Interviewer: A phenylalanine on one of the target's helices stands out at this site, with several binder side chains gathered around it. The target is an alpha/beta hydrolase fold domain-containing protein from Bacteroidota.

Its sequence is: MLIMIGRLKNKTQLLFVLIFISCSSSRKHKIMEATISKEELKQTRTFFNSLGAIYPPSDGVTVDKERINGIVTYTFSPQDAKQNKILLYAHGGSFALGGIESHKAFMSHFAKNTHTKIILVAYGLAPEYPYPHGIKDFKSVYQEVCTRNKEKSIFVGGDSAGGAIVVSFIHELEKDNLSQPDGVILISPWLNLNCNTESYVYNKDKDPILTKTELKKYAVLYAGREKINVVAPSNLSFSTFPPCLVMVGKNEILYDDGRNFAKTIKGIQPNSDFLEFEEVTHVWPLTNISSRPTQKLFKKINGFLNH

The starting 64-residue minibinder is: SRRSRRIKEIAEELKEKVEKALKEAGSPEARQKVVVELFREAEASPDREIRDAFIRAIFRSGRS

Folding the sequences together gives this model.
């Protein structure tokens, strides 16, 4: 390398040296992308989106696509929507998967059963849009929604990785001295991005959907050039937090992500609850909308939104 | 254990069933229909451990 540089009389040889240095950093990302290859990611995205076809959307809910500050959103409006509240929602999908196709049916039934307009935010996905792009997208939509709806209660929610988007977003609001939402709903949230809580061990064989190995790959994709400890919402501190409802399956490897966060938040926001569900799978309302546990989940959310 | 061995045998049969069904799907639309039908079949299982074995097979094969 240095011998070649010492002989460099032209920009092409110097460009190869600069490309090699840049390629070393890019190689680390490409090695991780080759562990989840571009083709594997495309196929996994298609698979995840297919889960949204298990159930039809709810009757009596209209869905309107809109760009808010350049960010694609989908508004789910039940015919009997209460006019005093809106829920802004960040979907799960390990920061790299999901959107309207995966979540349309779930959002539709969620809106119907809670009588609440829901705005699904199609935030930028890793690896194309790593941390903090998704958080900034969600915040940008939130600020415009608040401006448009000054007389309404504004709630936020998310499942799995969408829970991480929401929690990180709340931290950004505090940092910027911006108005907090009226409540936070977290479903099976993924908050410890080092994937090292105790439930990864004691629920390893009880969670048929998630593995530590796969989540660690997606955490690296999401973090981009940042360290995992910087991007993990479980490492954030809050002076205040809105009322928060955390719901998680007892058999999930993410059980402790939800439990530990809820315990921390209870200390600063007494109007927070942690609800555990027996014999459910990761984000059970996404794929099993008609089940009794999902109907119980909607009932708990409806109570939370109306109090 | 006898039950644990039985679950392993069923899980392997389900894995092969899922892999075959996904491999035979000739388009993205056909693959989506297969995923939906396999998931509905898994959720219809009366035994939670068999359901979970089926769901595990779907998620492992569907990502590849």
């Amino acid at each position: 390398m240095l011998i070649m540089i010492g002989r460099l009389k032209n920009k092409t040889q110097l460009l190869f040296v600069l490309i090699f240095i840049s390629c070393s950093s890019s190689r680390k990302h490409k090695i991780m992308e080759a562990t989840i290859s571009k083709e594997e990611l495309k196929q996994t995205r298609t698979f995840f989106n297919s889960l949204g076809a298990i159930y039809p959307p709810s009757d009596g809910v209209t869905v309107d696509k809109e760009r808010i500050n350049g960010i694609v959103t989908y508004t789910f409006s039940p015919q009997d929507a209460k006019q005093n509240k809106i829920l802004l929602y960040a979907h799960g999908g390990s920061f790299a998967l999901g959107g309207i196709e995966s979540h349309k049916a779930f959002m539709s039934h969620f809106a119907k059963n809670t009588h609440t307009k829901i705005i699904l935010v199609a935030y930028g996905l890793a690896p194309e849009y790593p941390y903090p792009h998704g958080i900034k997208d969600f915040k940008s939509v939130y600020q415009e929604v608040c401006t448009r709806n000054k007389e309404k209660s504004i709630f936020v929610g998310g499942d799995s990785a969408g829970g991480a988007i929401v929690v990180s977003f709340i931290h950004e609001l505090e940092k910027d001295n911006l108005s907090q939402p009226d409540g936070v709903i977290l479903i099976s949230p993924w908050l410890n991005l080092n994937c090292n809580t105790e439930s990864y061990v004691y629920n390893k064989d009880k969670d048929p959907i998630l593995t530590k190995t796969e989540l660690k790959k997606y955490a690296v994709l999401y973090a981009g050039r940042e360290k995992i400890n910087v991007v993990a919402p479980s490492n954030l501190s809050f002076s205040t937090f809105p009322p928060c409802l955390v719901m998680v399956g007892k058999n999930e490897i993410l059980y402790d992500d939800g439990r530990n966060f809820a315990k921390t938040i209870k200390g600063i926001q007494p109007n927070s609850d942690f609800l555990e569900f027996e014999e459910v799978t990761h984000v059970w309302p996404l794929t099993n909308i008609s089940s009794r546990p999902t109907q119980k989940l909607f009932k708990k959310i409806n109570g939370f939104l109306n109090h | 254990s006898r039950r644990s061995r039985r679950i392993k045998e069923i899980a392997e049969e389900l894995k092969e069933k899922v892999e075959k069904a996904l491999k035979e799907a000739g388009s993205p639309e056909a693959r989506q229909k297969v995923v939906v039908e396999l998931f509905r079949e898994a959720e219809a299982s009366p035994d939670r451990e068999i359901r979970d074995a089926f769901i595990r097979a779907i998620f492992r094969s569907g990502r590849s």

How do they meet?

Designer: Every structure and outcome here is a computed prediction, not a measurement. That phenylalanine, target F47, touches binder V35, I58, F59 and R63. The binder's second helix lies along target S50, A53 and I54, and its third crosses the target loop carrying P208 and I209. Each round is compared with the best design so far, the reference.

Interviewer: Is R48F/R63P harmful or helpful to the complex?

Designer: Helpful, by prediction, and it becomes the reference. In the third helix, F48 rests against target E279 as the arginine did. In the tail, P63 still touches target T44 and F47 but gives up hydrogen bonds to T44 and I209. Proline may stiffen the tail, though either edit could account for the gain.

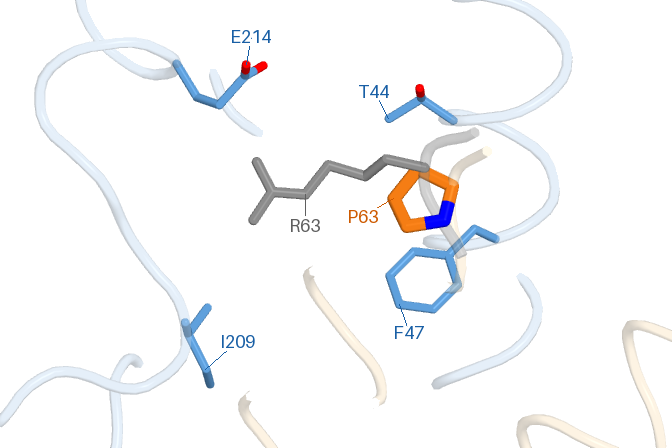
R63P beside target T44, F47, I209 and E214, with the old side chain gray, the new one orange and target residues blue. Dashes in these pictures mark polar contacts in a single prediction; the description keeps to bonds found in a majority of the models.

Interviewer: What does Q32L/E43L/F48Q do to complex formation?

Designer: It is predicted to be strongly disfavoured. The old side chains touch target S50, N288 and E279, respectively. The variant cannot be placed reliably, so no new contacts explain the loss.

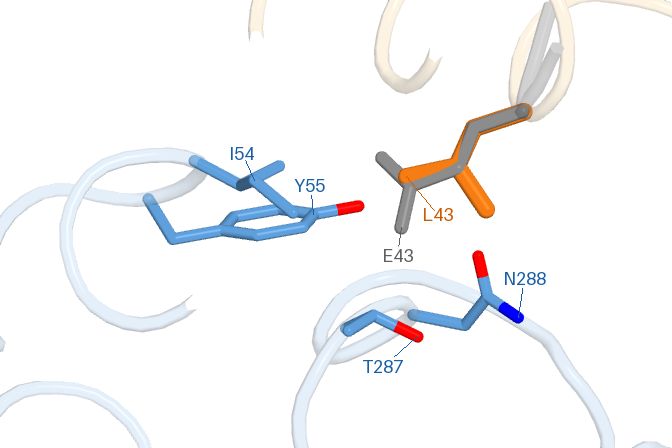
E43L laid onto the reference pose, near target I54, Y55, T287 and N288.

Interviewer: Is R40K/R51L better, worse or the same for binding?

Designer: Far worse, as modelled. Binder R40 hydrogen-bonds to the target backbone at A53 and I54, and binder R51 does so at E279. K40 finds no lasting contact, L51 only grazes target N288, and the binder shifts. Lysine keeps the charge, so arginine's branched hydrogen-bonding tip may be what matters.

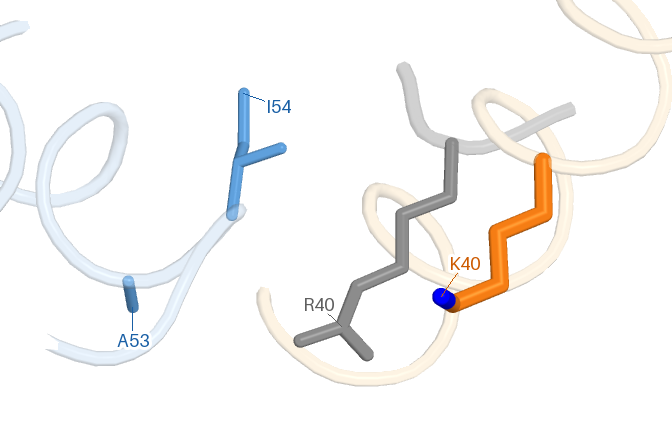
R40K beside target A53 and I54.

Interviewer: Does F39M/D52F make a better, worse or equivalent binder?

Designer: About equivalent in the prediction, so the reference stays. M39 keeps target I54 and T287 but loses L51. F52 spreads across target D205 to P208, where aspartate touched only P208. Meanwhile binder R56 and R60 lose backbone bonds to target D205 and I209, perhaps offsetting the added packing.

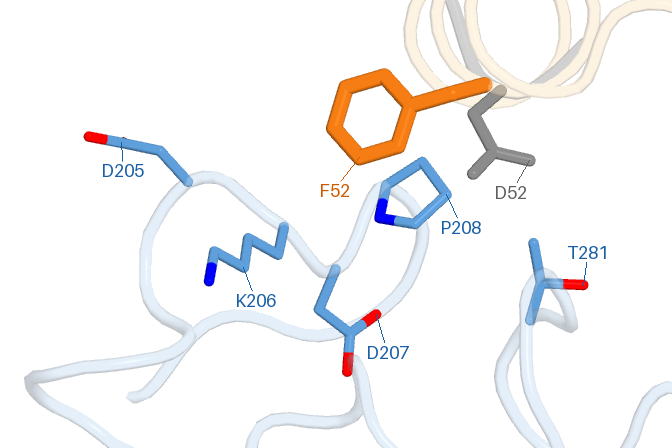
D52F beside target D205, K206, D207, P208 and T281.

Interviewer: Does F48L/R56H help or harm the complex?

Designer: It is predicted to harm it greatly. L48 still touches target E279, and H56 target P208, but the arginine's bond to the target's D205 backbone is gone. Binder R40 and R60 also lose backbone bonds. Histidine may be too short to stand in here.

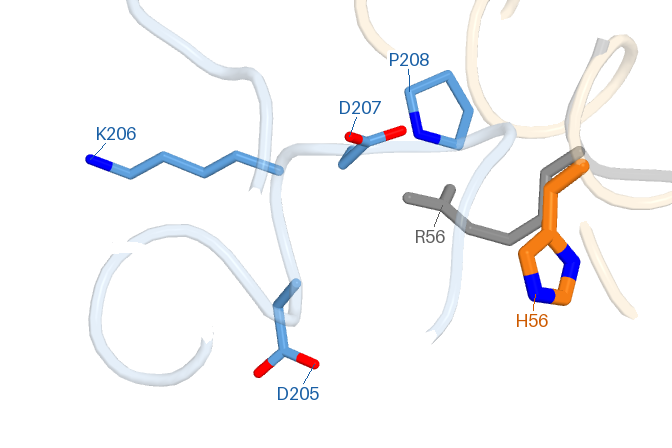
R56H beside target D205, K206, D207 and P208.

Interviewer: What is the outlook for complex formation with F39H/R56N/R60M?

Designer: Strongly disfavoured, the prediction says, with no dependable arrangement. The edits put a more polar ring where F39 meets target L51, I54 and T287, and remove the arginines that bond to the target backbone at D205, P208 and I209. Any of these could be costly.

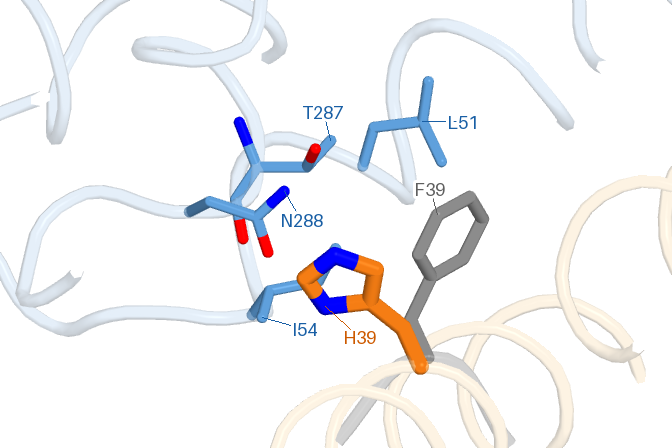
F39H laid onto the reference pose, near target L51, I54, T287 and N288.

Interviewer: How does V36A/R56V/F59W compare with the reference?

Designer: Predicted binding is far worse, and the binder's position is uncertain. Alanine offers target A53 and I54 less surface, and valine cannot make the side-chain bonds of binder R56. Tryptophan might also crowd the space binder F59 fills among target F47, L51 and I209.

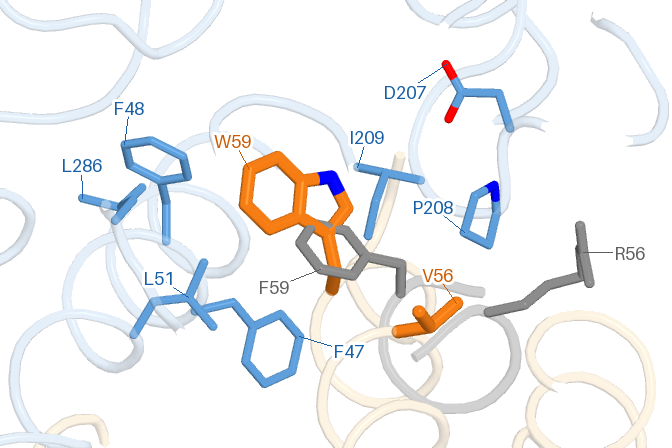
F59W/R56V beside target F47, F48, L51, D207, P208, I209 and L286.

Interviewer: Evaluate F48N/I55M/R56Y: better binder, worse or equivalent?

Designer: A far worse binder, as computed. N48 trades packing for a hydrogen bond with target E279, and M55 keeps target P208 but exchanges I209 for T287. Y56 touches target P208 without bonding to D205. Even a new salt bridge from binder K8 to target D205 apparently cannot compensate.

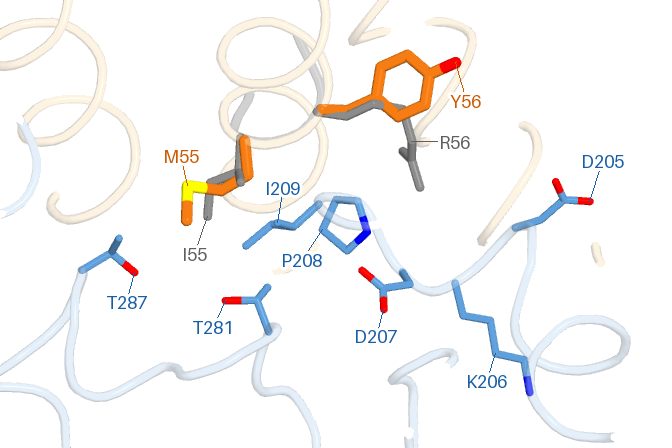
I55M/R56Y beside target D205, K206, D207, P208, I209, T281 and T287.

Interviewer: Is R40I/R51N/I58E helpful or harmful?

Designer: Very harmful in the prediction, which settles on no clear complex. The arginines that bond to the target backbone at A53, I54 and E279 are removed. A charge also replaces the isoleucine lying against target F47, probably a poor match for that nonpolar ring.

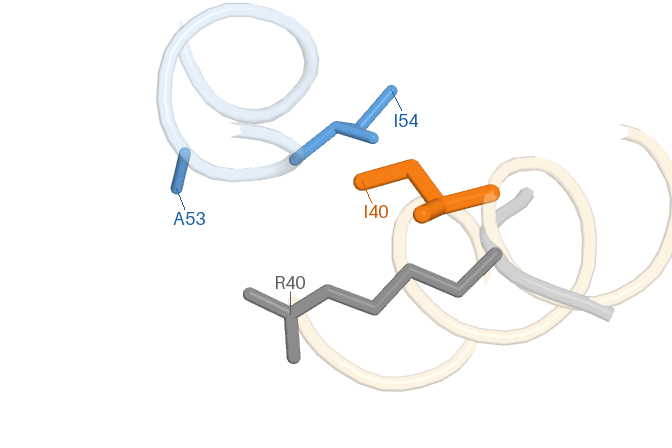
R40I laid onto the reference pose, near target A53 and I54.

Interviewer: How does I55L/F59I/R60E affect complex formation?

Designer: It is predicted to be disfavoured. L55 preserves contact with target P208 and I209. The smaller I59 keeps target F47 and I209 but loses L51. E60 loses the arginine's bonds to the target backbone at P208 and I209, plausibly because glutamate cannot donate to carbonyl oxygens.

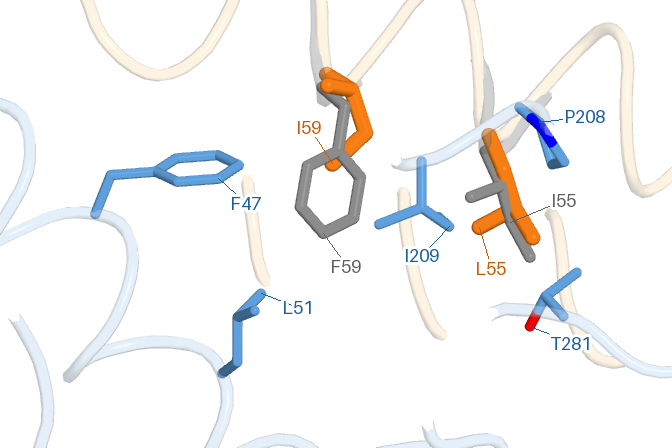
F59I/I55L beside target F47, L51, P208, I209 and T281.

Interviewer: Is F39M/E43N/D52S better, worse or the same?

Designer: Better for predicted binding, and it becomes the reference. N43 keeps target N288 and adds a hydrogen bond to the T287 backbone, which suits an amide. M39 again holds target I54 and T287 without L51, while S52 only brushes target K206 and P208. Binder F48 now also reaches target V280 and T281. The shorter side chains may let the helices settle closer, but no edit is isolated.

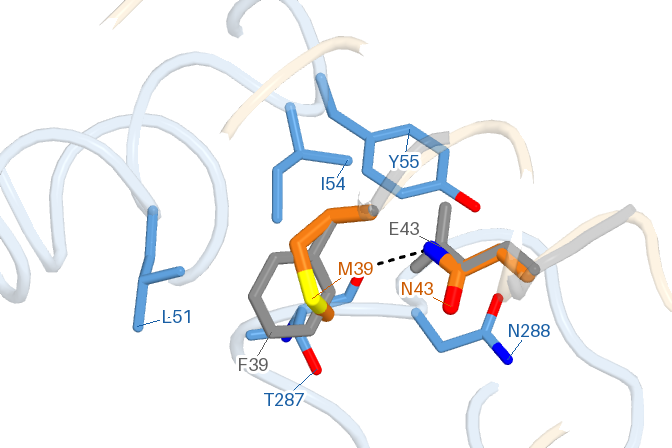
E43N/F39M beside target L51, I54, Y55, T287 and N288.

Interviewer: What sort of binder does R40Y/F48Y/F59A make?

Designer: A far worse one, by prediction, with no trustworthy placement. It removes the arginine bonding to target A53 and I54, adds a hydroxyl to the ring lying on target E279 to T281, and deletes the ring among target F47, L51 and I209. Their effects cannot be separated.

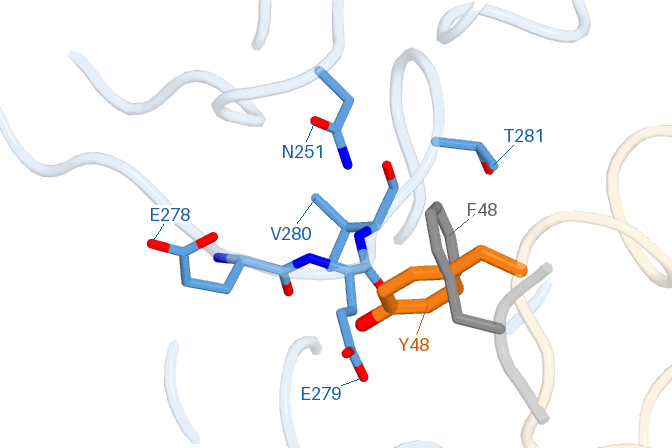
F48Y laid onto the reference pose, near target N251, E278, E279, V280 and T281.

Interviewer: Does Q32K/S64Q harm or help?

Designer: Neither; it is predicted to be roughly neutral and is not kept. K32 retains target S50, loses T46 and forms a salt bridge with E101. Q64, like the serine, only skims target Q43.

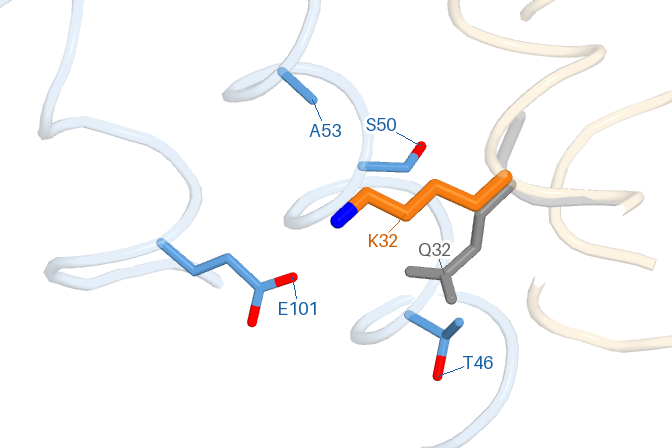
Q32K beside target T46, S50, A53 and E101.

Interviewer: What do you expect of complex formation with Q32H/N43L/F48K?

Designer: It is predicted to be disfavoured. H32 keeps target S50 but not T46, and L43 touches target N288 without bonding to T287. K48 makes a salt bridge with target E279 in place of the ring's broader packing. An exposed charge pair may not repay those losses.

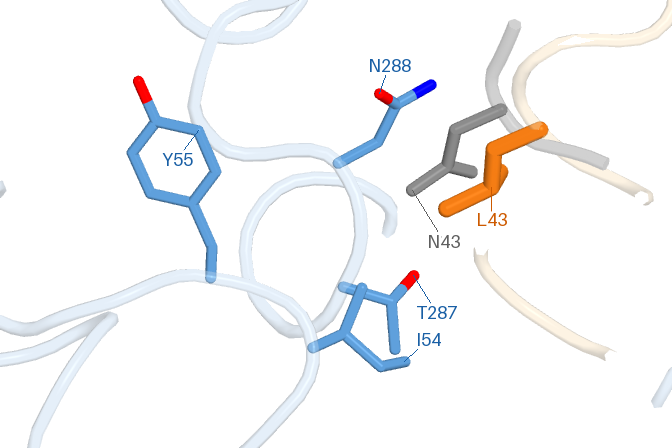
N43L beside target I54, Y55, T287 and N288.

Interviewer: How does K8E/S64Q compare for binding?

Designer: About the same, as modelled, so the reference stands. Neither lysine nor glutamate at binder position 8, in the first helix, holds a target contact, and the binder's last residue still just grazes target Q43.

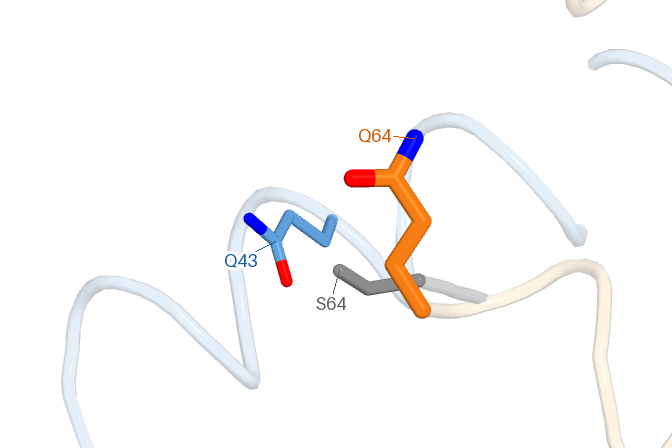
S64Q beside target Q43.

Interviewer: Evaluate E16A/Q32K: better, worse or equivalent?

Designer: A roughly equivalent binder is predicted, and neither edit is kept. Binder position 16 has no lasting target contact either way. K32 touches target S50, this time without the E101 salt bridge, which suggests that pairing is unreliable.

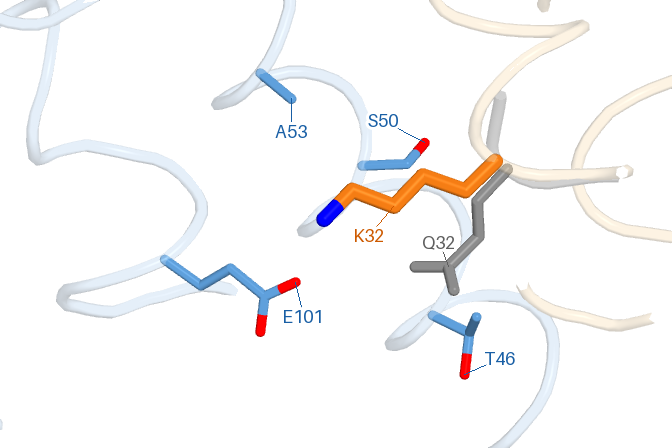
Q32K with target T46, S50, A53 and E101.

Interviewer: Is N43S/G62V harmful or helpful?

Designer: Harmful, by prediction. S43 keeps the backbone bond to target T287 but loses N288. V62 presses on target F47, which glycine hardly reached, while binder I58 loses that ring, and binder Q32 and F48 lose target S50 and T281. Serine may be too small, or valine may displace its neighbour.

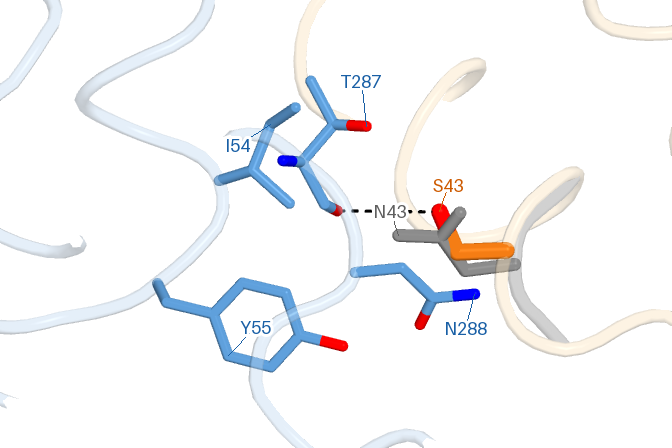
N43S beside target I54, Y55, T287 and N288.

Interviewer: Which design comes out best overall?

Designer: The one carrying F39M/E43N/R48F/D52S/R63P. It is predicted to bind far better than the start, with a confidently modelled interface.

Its sequence is: SRRSRRIKEIAEELKEKVEKALKEAGSPEARQKVVVELMREANASPDFEIRSAFIRAIFRSGPS

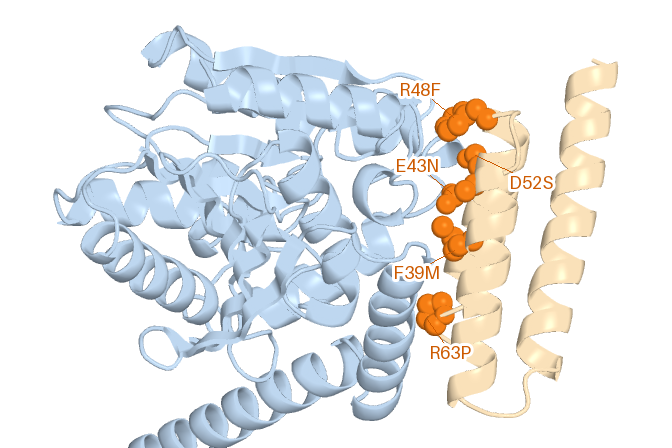
The whole final complex, with the target pale blue, the binder pale orange and side chains that differ from the start as orange spheres.

Interviewer: What does this target want from a binder?

Designer: The predictions favour a nonpolar centre edged by hydrogen bonds to the target's backbone, though grouped edits make each position's role an inference. Binder V35, I58, F59 and P63 surround target F47, binder M39 covers target I54, and binder I55 sits on target P208 and I209. Arginine is favoured at binder position 40, for the target backbone at A53 and I54, and at 56 and 60, for the target loop from D205 to I209. The best design also has asparagine at 43, against target T287 and N288, phenylalanine at 48, across target E279 to T281, and a small serine at 52.

Binder positions 8, 16 and 64 tolerate the edits tried, and 32 accepts lysine. The predictions argue against replacing those arginines, resizing binder F59, putting charge against target F47, or giving up packing and backbone bonds for a salt bridge.